# Minibinder design against an SseB N-terminal domain-containing protein

The target was an SseB protein N-terminal domain-containing protein from Haloferacaceae.

Target sequence: MTDERTPPRDRDPDADESPELTGMLSFWETVVEDAEATAAEYEAEGWETLVVHPGDVTVLPPANLPEATERVGFDVLVPGREFDALSSWVESAAFDRYDVYRAREDDTVFVVSVVQDAASSKAVVVPLYYGLDEVAAMATKARERGELRLYVRPVDADRRVELVQSEPDPLFP

Starting binder: LEEVFREFPPPPNIFDYSGYPSEAYARRLARRVARAAREEGLSEAEVRVLVRARYPGMFYVALWKVVRRLLRQ

Here is the predicted structure of the unmutated complex.
């Protein structure tokens, strides 16, 4: 199959630099593909799924300003169509359970959170990431509270949906 | 540092990874950020806040990794 990376044959073998952006994007693409495969497995078992595709994921509170907000968890920026679908789902479903899949690349942790409402057989699949160097304050607060939240929002609005992640230890290494 | 951020706009569509700037662009930006940060006497923490505020998504993740390495040299 066609390789999505830059053409390799024109490089000077002594001049190669580590392609930080290309490598990180490739790994994130794999995580998103894993999220989509997970959704397909749920659908094969009779679930309806919604996979979101975040453009930005931010740890709250920020590591440098741990008192800047009362929010604890992930600020998750998604396309408007995905936000609208999720917003509709939470009107009639209680997403009160979740499963977590984690992977680590260097000092970045990638997560696929599958947030579930068994009563309606609906699952929201949320790929996430965070840096190990920014997560400590949030993780401490989440453990003290026994929960964190995914604060899902579109780019252009003050709207958000909150998905609770109770007993949050599986989200952290 | 503001001049560097003005010269290097963030990716225009955070949901379109194929539209992200090249590796060379990201490396040049990181070097300019590290240089400006040193000239202005900014701490690593201050630089991180500013970089995160300007650049989103996986672009931030990759960019910060390079900037941090340069600041620690």
């Amino acid at each position: 199959m066609t390789d999505e990376r830059t053409p390799p044959r024109d490089r000077d073998p002594d001049a190669d630099e580590s392609p930080e952006l290309t490598g990180m994007l490739s790994f994130w693409e794999t995580v998103v593909e894993d999220a989509e495969a997970t959704a397909a497995e749920y659908e094969a078992e009779g679930w309806e799924t919604l996979v979101v595709h975040p453009g930005d994921v931010t740890v709250l509170p920020p590591a440098n300003l741990p008192e800047a907000t009362e929010r604890v968890g992930f600020d998750v920026l998604v396309p408007g169509r995905e936000f609208d679908a999720l917003s509709s789902w939470v009107e009639s479903a209680a997403f009160d359970r979740y499963d977590v899949y984690r992977a680590r690349e260097d000092d970045t942790v990638f997560v696929v959170s599958v947030v579930q409402d068994a009563a309606s057989s609906k699952a929201v699949v949320v790929p996430l990431y965070y840096g190990l160097d920014e997560v400590a304050a949030m993780a401490t607060k989440a453990r003290e509270r026994g929960e964190l939240r995914l604060y899902v929002r579109p780019v252009d609005a003050d709207r958000r949906v909150e998905l609770v992640q109770s007993e949050p230890d599986p989200l952290f290494p | 540092l503001e001049e560097v951020f003005r010269e290097f706009p963030p990716p225009p569509n955070i949901f379109d990874y194929s539209g992200y700037p090249s590796e060379a662009y990201a490396r040049r930006l990181a070097r300019r950020v590290a240089r400006a940060a040193r000239e202005e006497g900014l701490s690593e923490a201050e630089v991180r806040v500013l970089v995160r505020a300007r650049y989103p998504g996986m672009f931030y993740v990759a960019l910060w990794k390079v900037v941090r390495r340069l600041l620690r040299q």

Nothing was measured in the lab: all structures and effects on binding are model predictions.

Design 1 was I14M+M58A+V66N. The binder's loop residue I14 lay against target G55 and L77. In helix 4, M58 nestled among target M24, L25, W28, F110 and Y129, and V66 touched target E20. The combination was predicted to be severely damaging, with no reliable docking. Alanine probably left the hydrophobic patch around position 58 unfilled, though the other substitutions may have contributed.

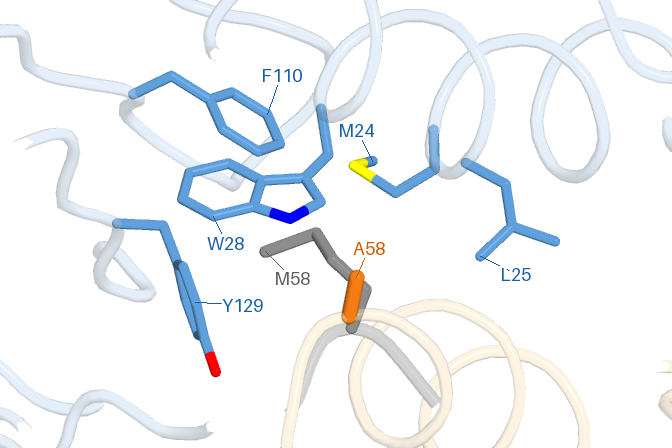
M58A beside target M24, L25, W28, F110 and Y129, with the old side chain gray, the new one orange and target residues blue. Here and below, any dashes link polar atoms that lie close in one sampled model; a bond that most other predictions lack is treated as absent in the text.

Design 2, I14H+V66K, revisited the same isoleucine by target G55 and L77 and the valine by target E20. It underperformed the starting design in silico. Binder K66 formed a salt bridge with target E20, but H14 kept only its contact with target L77. An exposed charge pair may have been poor compensation for a looser fit in the loop.

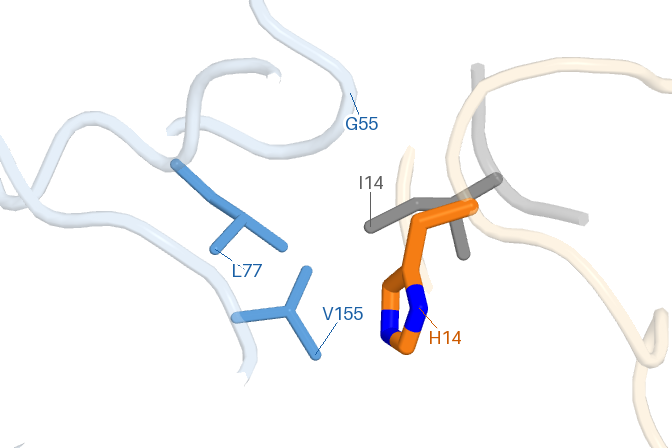
I14H with target G55, L77 and V155.

Design 3 was Y17D+P21I+R68L. Binder Y17, in the loop, rested on target L25 and W28 and hydrogen-bonded to W28 and the P54 backbone. Nearby P21 grazed target L21, while R68 in helix 4 paired with target D107 and D133. The design ranked far worse than the start. None of the new side chains held a lasting contact. Aspartate suits a hydrophobic surface poorly and leucine cannot form salt bridges, so both losses plausibly mattered.

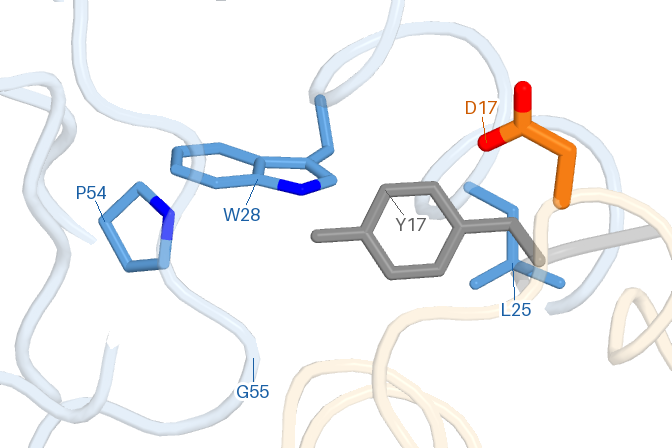
Y17D with target L25, W28, P54 and G55.

Design 4 was E23Y+M58L+K65Y. Binder E23, in helix 2, hydrogen-bonded to the backbone of target E20, L21 and T22 and to the T22 side chain. Binder M58 occupied the hydrophobic patch, and K65 in helix 4 touched target E20 and paired with D106. The design was predicted to impair binding sharply, and could not be placed with confidence. One suspect was Y23, since tyrosine cannot reproduce a carboxylate's hold on the backbone at the start of a helix.

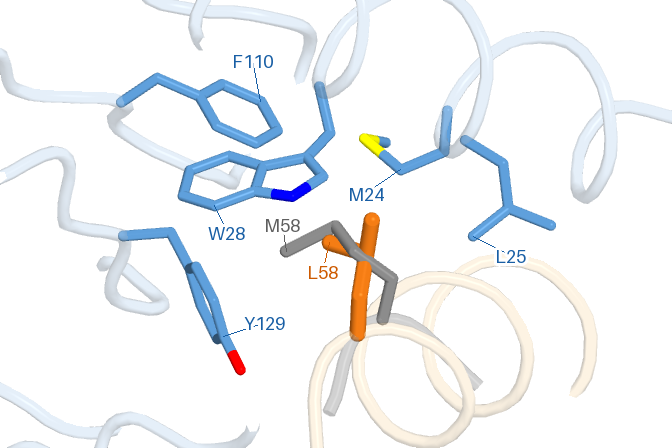
M58L with target M24, L25, W28, F110 and Y129.

Design 5, Y17L+R48N+V61K, replaced the tyrosine on target L25 and W28, a helix 3 arginine paired with target D133 and E134, and a helix 4 valine against target M24 and Y129. It ranked worse than the start. Binder L17 only brushed the target, N48 hydrogen-bonded to target N64, and K61 kept the valine's contacts while pairing with target E134. These additions apparently did not repay the loss of the tyrosine's interactions and the arginine's salt bridges.

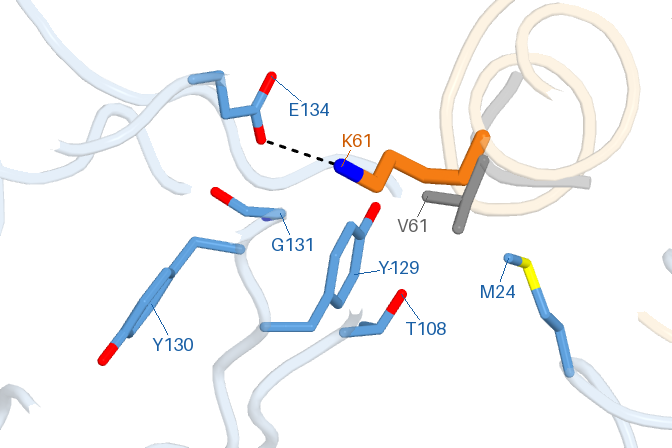
V61K with target M24, T108, Y129, Y130, G131 and E134.

Design 6 was A26F+P56S. Binder A26, in helix 2, scarcely reached target L21, and P56, in the loop before helix 4, lay against target D56. The pair outperformed the start in silico, and both substitutions were carried forward in the new running best. Binder F26 sat against target L21, and S56 retained the proline's contact. Better burial of that leucine is a reasonable explanation, but the serine's share could not be separated.

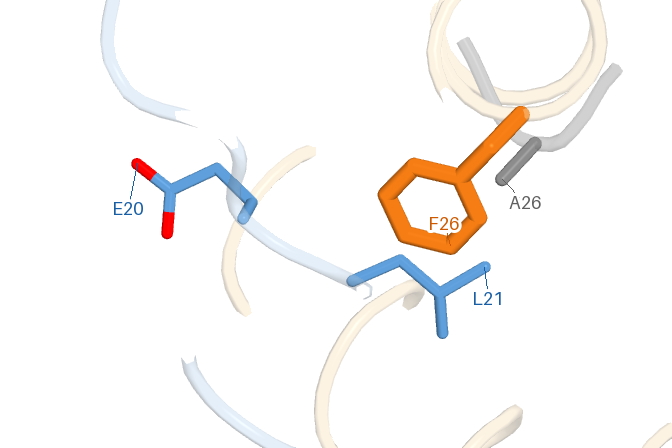
A26F with target E20 and L21.

Design 7 was E23K+F26L+V61R. Binder E23 held the target backbone from E20 to T22, F26 covered target L21, and V61 met target M24 and Y129. The design ranked far below the running best, and the binder shifted position. Its K23 made none of the glutamate's hydrogen bonds, L26 still touched target L21, and R61 paired with target E134 but left M24. Lysine cannot accept hydrogen bonds from backbone amides, which probably helped dislodge the binder.

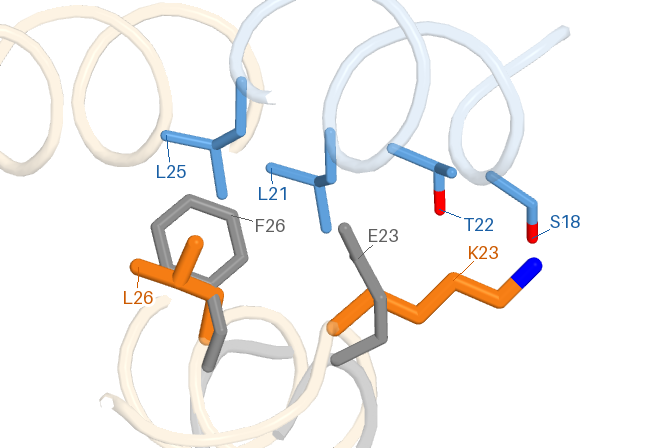
E23K and F26L with target S18, L21, T22 and L25, the old binder superimposed on the new pose.

Design 8, Y17R+E23D+F26L, changed the tyrosine on target L25 and W28, the backbone-binding glutamate and the phenylalanine on target L21. It was predicted to be tolerated, ranking about level with the running best, which stayed in place. Binder D23 preserved the hydrogen bonds, despite lying near the like charge of target E20, and L26 remained on target L21. Binder R17 lost target W28 but kept L25 and paired with E29, perhaps an even trade. Since F26L appeared here too, it was probably not the main problem in design 7.

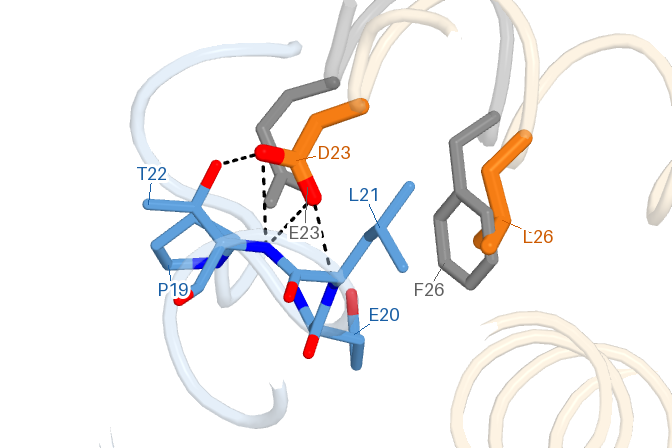
E23D and F26L with target P19, E20, L21 and T22.

Design 9 was R52L+A62V. Binder R52, in helix 3, formed a salt bridge with target D56 and a hydrogen bond with T58, while A62 in helix 4 fitted against target L21 and M24. The pair was predicted to be strongly damaging. Binder L52 had no persistent partner, V62 additionally touched target E20, and binder V49 lost target N64. Removing the polar link probably loosened helix 3, and valine may have crowded a close-fitting site.

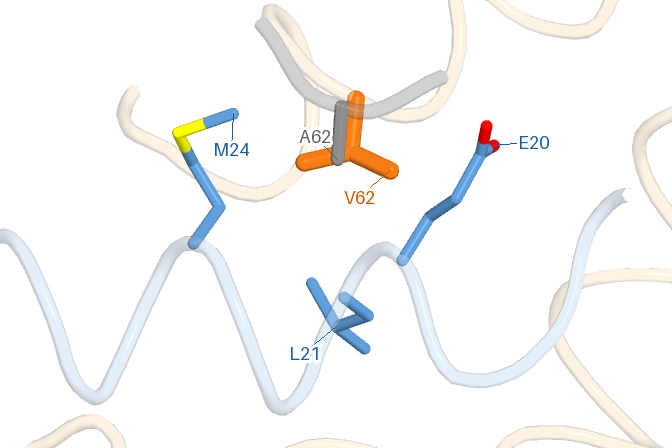
A62V with target E20, L21 and M24.

Design 10 was M58I+K65N+R68K, all in helix 4. Binder M58 filled the hydrophobic patch, K65 paired with target D106, and R68 with target D107 and D133. The design was predicted to improve binding and became the running best, with all three substitutions retained. Binder I58 no longer reached target F110 but kept the rest of the patch, N65 hydrogen-bonded to target T108, and K68 preserved the salt bridges. Binder V61 also gained contact with target T108. The helix may have seated more snugly, although no single substitution could be credited.

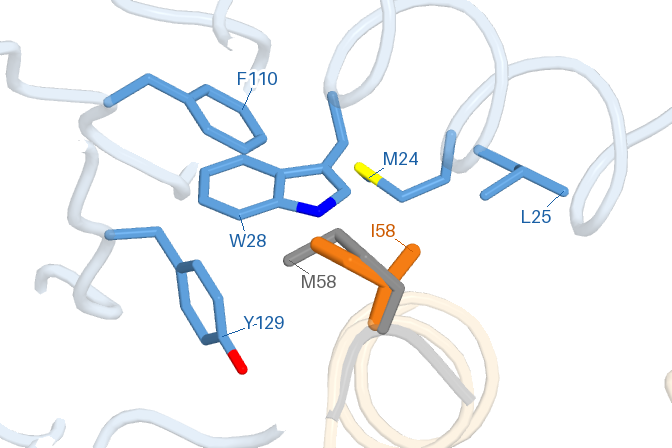
M58I with target M24, L25, W28, F110 and Y129.

Design 11, F15I+P21M+G57Q, altered loop positions. Binder F15 sat among target P54, G55, L77, V78, P79 and V155, P21 touched target L21, and the G57 backbone hydrogen-bonded to target D56. The design underperformed drastically in silico, yielding no trustworthy binding arrangement. Isoleucine may have filled the phenylalanine's pocket poorly, and replacing proline and glycine could have reshaped the loops.

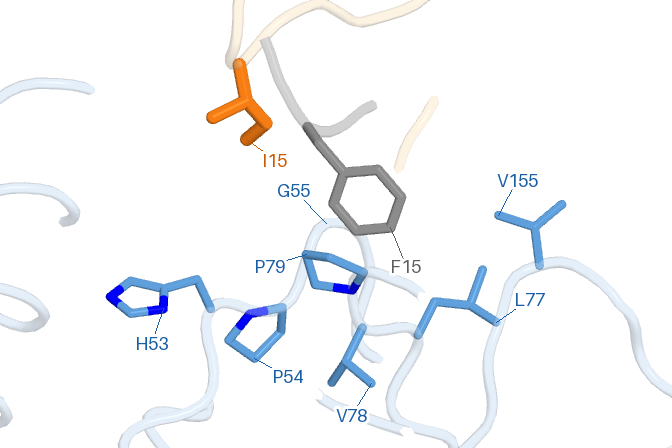
F15I, overlaid on the earlier design's pose, with target H53, P54, G55, L77, V78, P79 and V155.

Design 12 was F15D+Y20F+G57D. Besides the pocket-filling F15 and the G57 next to target D56, it changed binder Y20, a loop residue resting on target L21 and L25. It ranked far worse than the running best, and its placement was uncertain. The likely liabilities were a charge in a hydrophobic pocket and another beside a target aspartate. The mild Y20F substitution could not be judged separately.

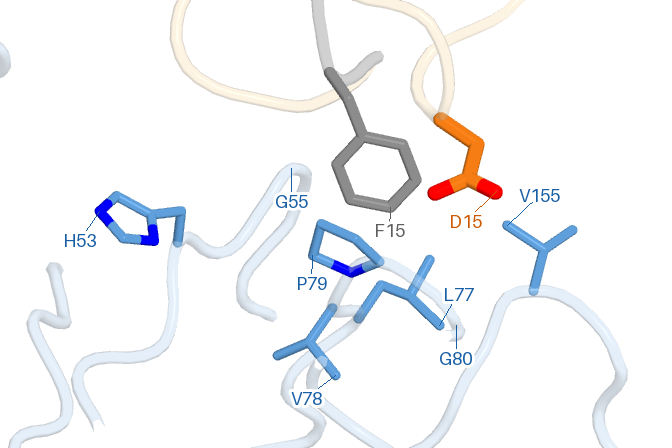
F15D, overlaid on the earlier design's pose, with target H53, G55, L77, V78, P79, G80 and V155.

Design 13 was E23S+N65Y, replacing the glutamate bound to the target's E20 to T22 backbone and the asparagine bonded to target T108. It was predicted to impair binding. Binder S23 merely skimmed target T22, while Y65 touched target E20 and hydrogen-bonded to D106. Binder R48 and R69 also lost their salt bridges with target D133 and E20, respectively. Serine was probably unable to stand in for the carboxylate that both glutamate and aspartate had supplied.

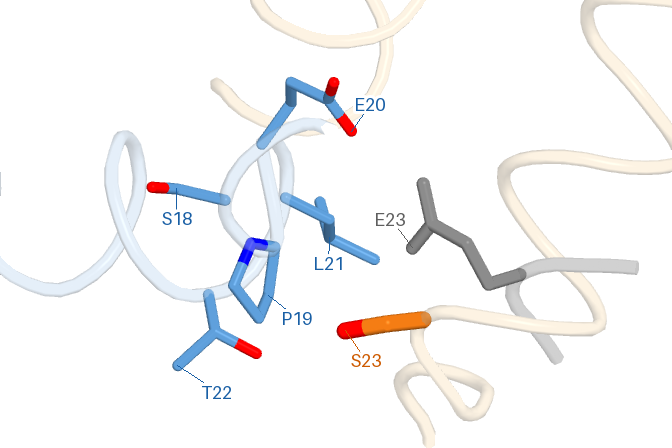
E23S with target S18, P19, E20, L21 and T22.

Design 14 was R27H+N65L. Binder R27, in helix 2, hydrogen-bonded to the backbone of target E17 and S18, and N65 to target T108. Predicted binding was essentially unchanged, so the running best stood. Binder H27 kept the bond to target S18 and added one to E20, whereas L65 made only glancing contacts. This suggested that the asparagine's hydrogen bond was dispensable, unless the histidine compensated for it.

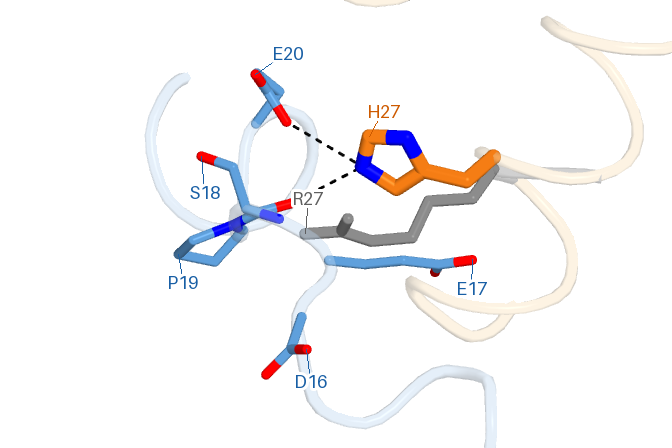
R27H with target D16, E17, S18, P19 and E20.

Design 15, F59R+Y60F, changed neighbors in helix 4: F59 lay on target L21, and Y60 hydrogen-bonded to target E134. The pair was predicted to be highly damaging. Binder R59 only grazed target L25, and F60, lacking the hydroxyl, held no stable contact. Binder Y20 also left target L21, and Y17 moved toward target V32 and H53. A charge at position 59 may have disrupted the hydrophobic cluster, compounding the lost hydrogen bond.

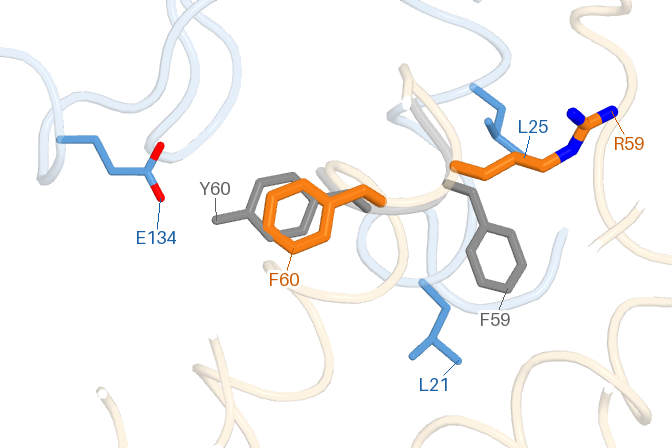
F59R and Y60F with target L21, L25 and E134.

Design 16 was F15L+I58V, shrinking the phenylalanine in the pocket by target L77 and the isoleucine on target M24, L25, W28 and Y129. It ranked worse than the running best. Binder V58 kept the isoleucine's partners, but L15 reached only target G55 and P79, and binder I14 lost target L77. The underfilled pocket seemed the likelier cause, consistent with the other replacements of F15.

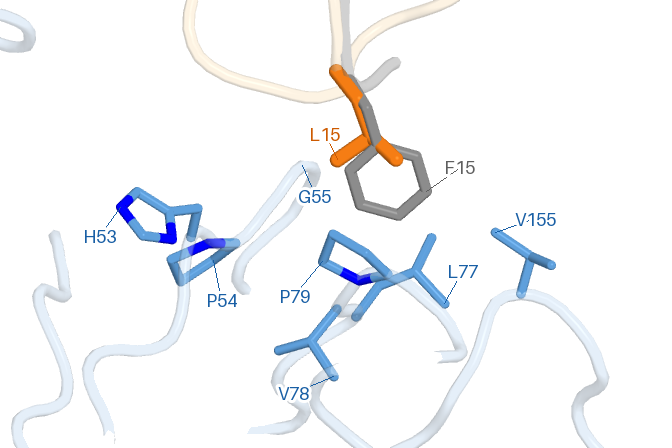
F15L with target H53, P54, G55, L77, V78, P79 and V155.

The overall best was design 10, carrying A26F+P56S+M58I+K65N+R68K relative to the start. It ranked far better than the starting binder, and its interface was predicted with confidence.

Final binder: LEEVFREFPPPPNIFDYSGYPSEAYFRRLARRVARAAREEGLSEAEVRVLVRARYSGIFYVALWNVVKRLLRQ

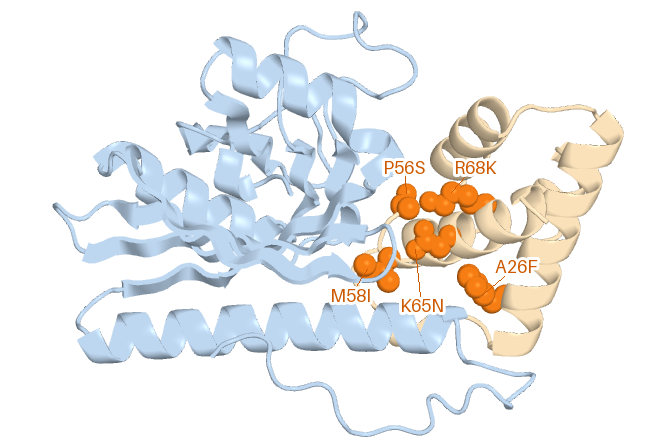
The final complex, with the target pale blue, the binder pale orange and side chains that differ from the start as orange spheres.

Because substitutions always came in groups, the lessons for individual positions remain inferences. The predictions favored a binder that covered two hydrophobic regions. The pocket around target P54, L77 and P79 was best served by phenylalanine at binder position 15, supported by I14. The surface formed by target L21, M24, L25 and W28 suited isoleucine or methionine at binder position 58, flanked by F59, V61 and a small A62, with phenylalanine or leucine at 26. Tyrosine worked at its edge at position 17, and arginine appeared acceptable.

Among polar contacts, the predictions favored a carboxylate at binder position 23 to hold the target's E20 to T22 backbone. They also favored keeping binder G57 and R52 by target D56, R48 and Y60 by target D133 and E134, and a positive charge at 68 for target D107 and D133. Binder positions 27 and 65 looked more forgiving. The predictions argued against shrinking F15, removing the carboxylate at 23, or placing charges at 15, 57, 59 or 61, even where a new salt bridge formed.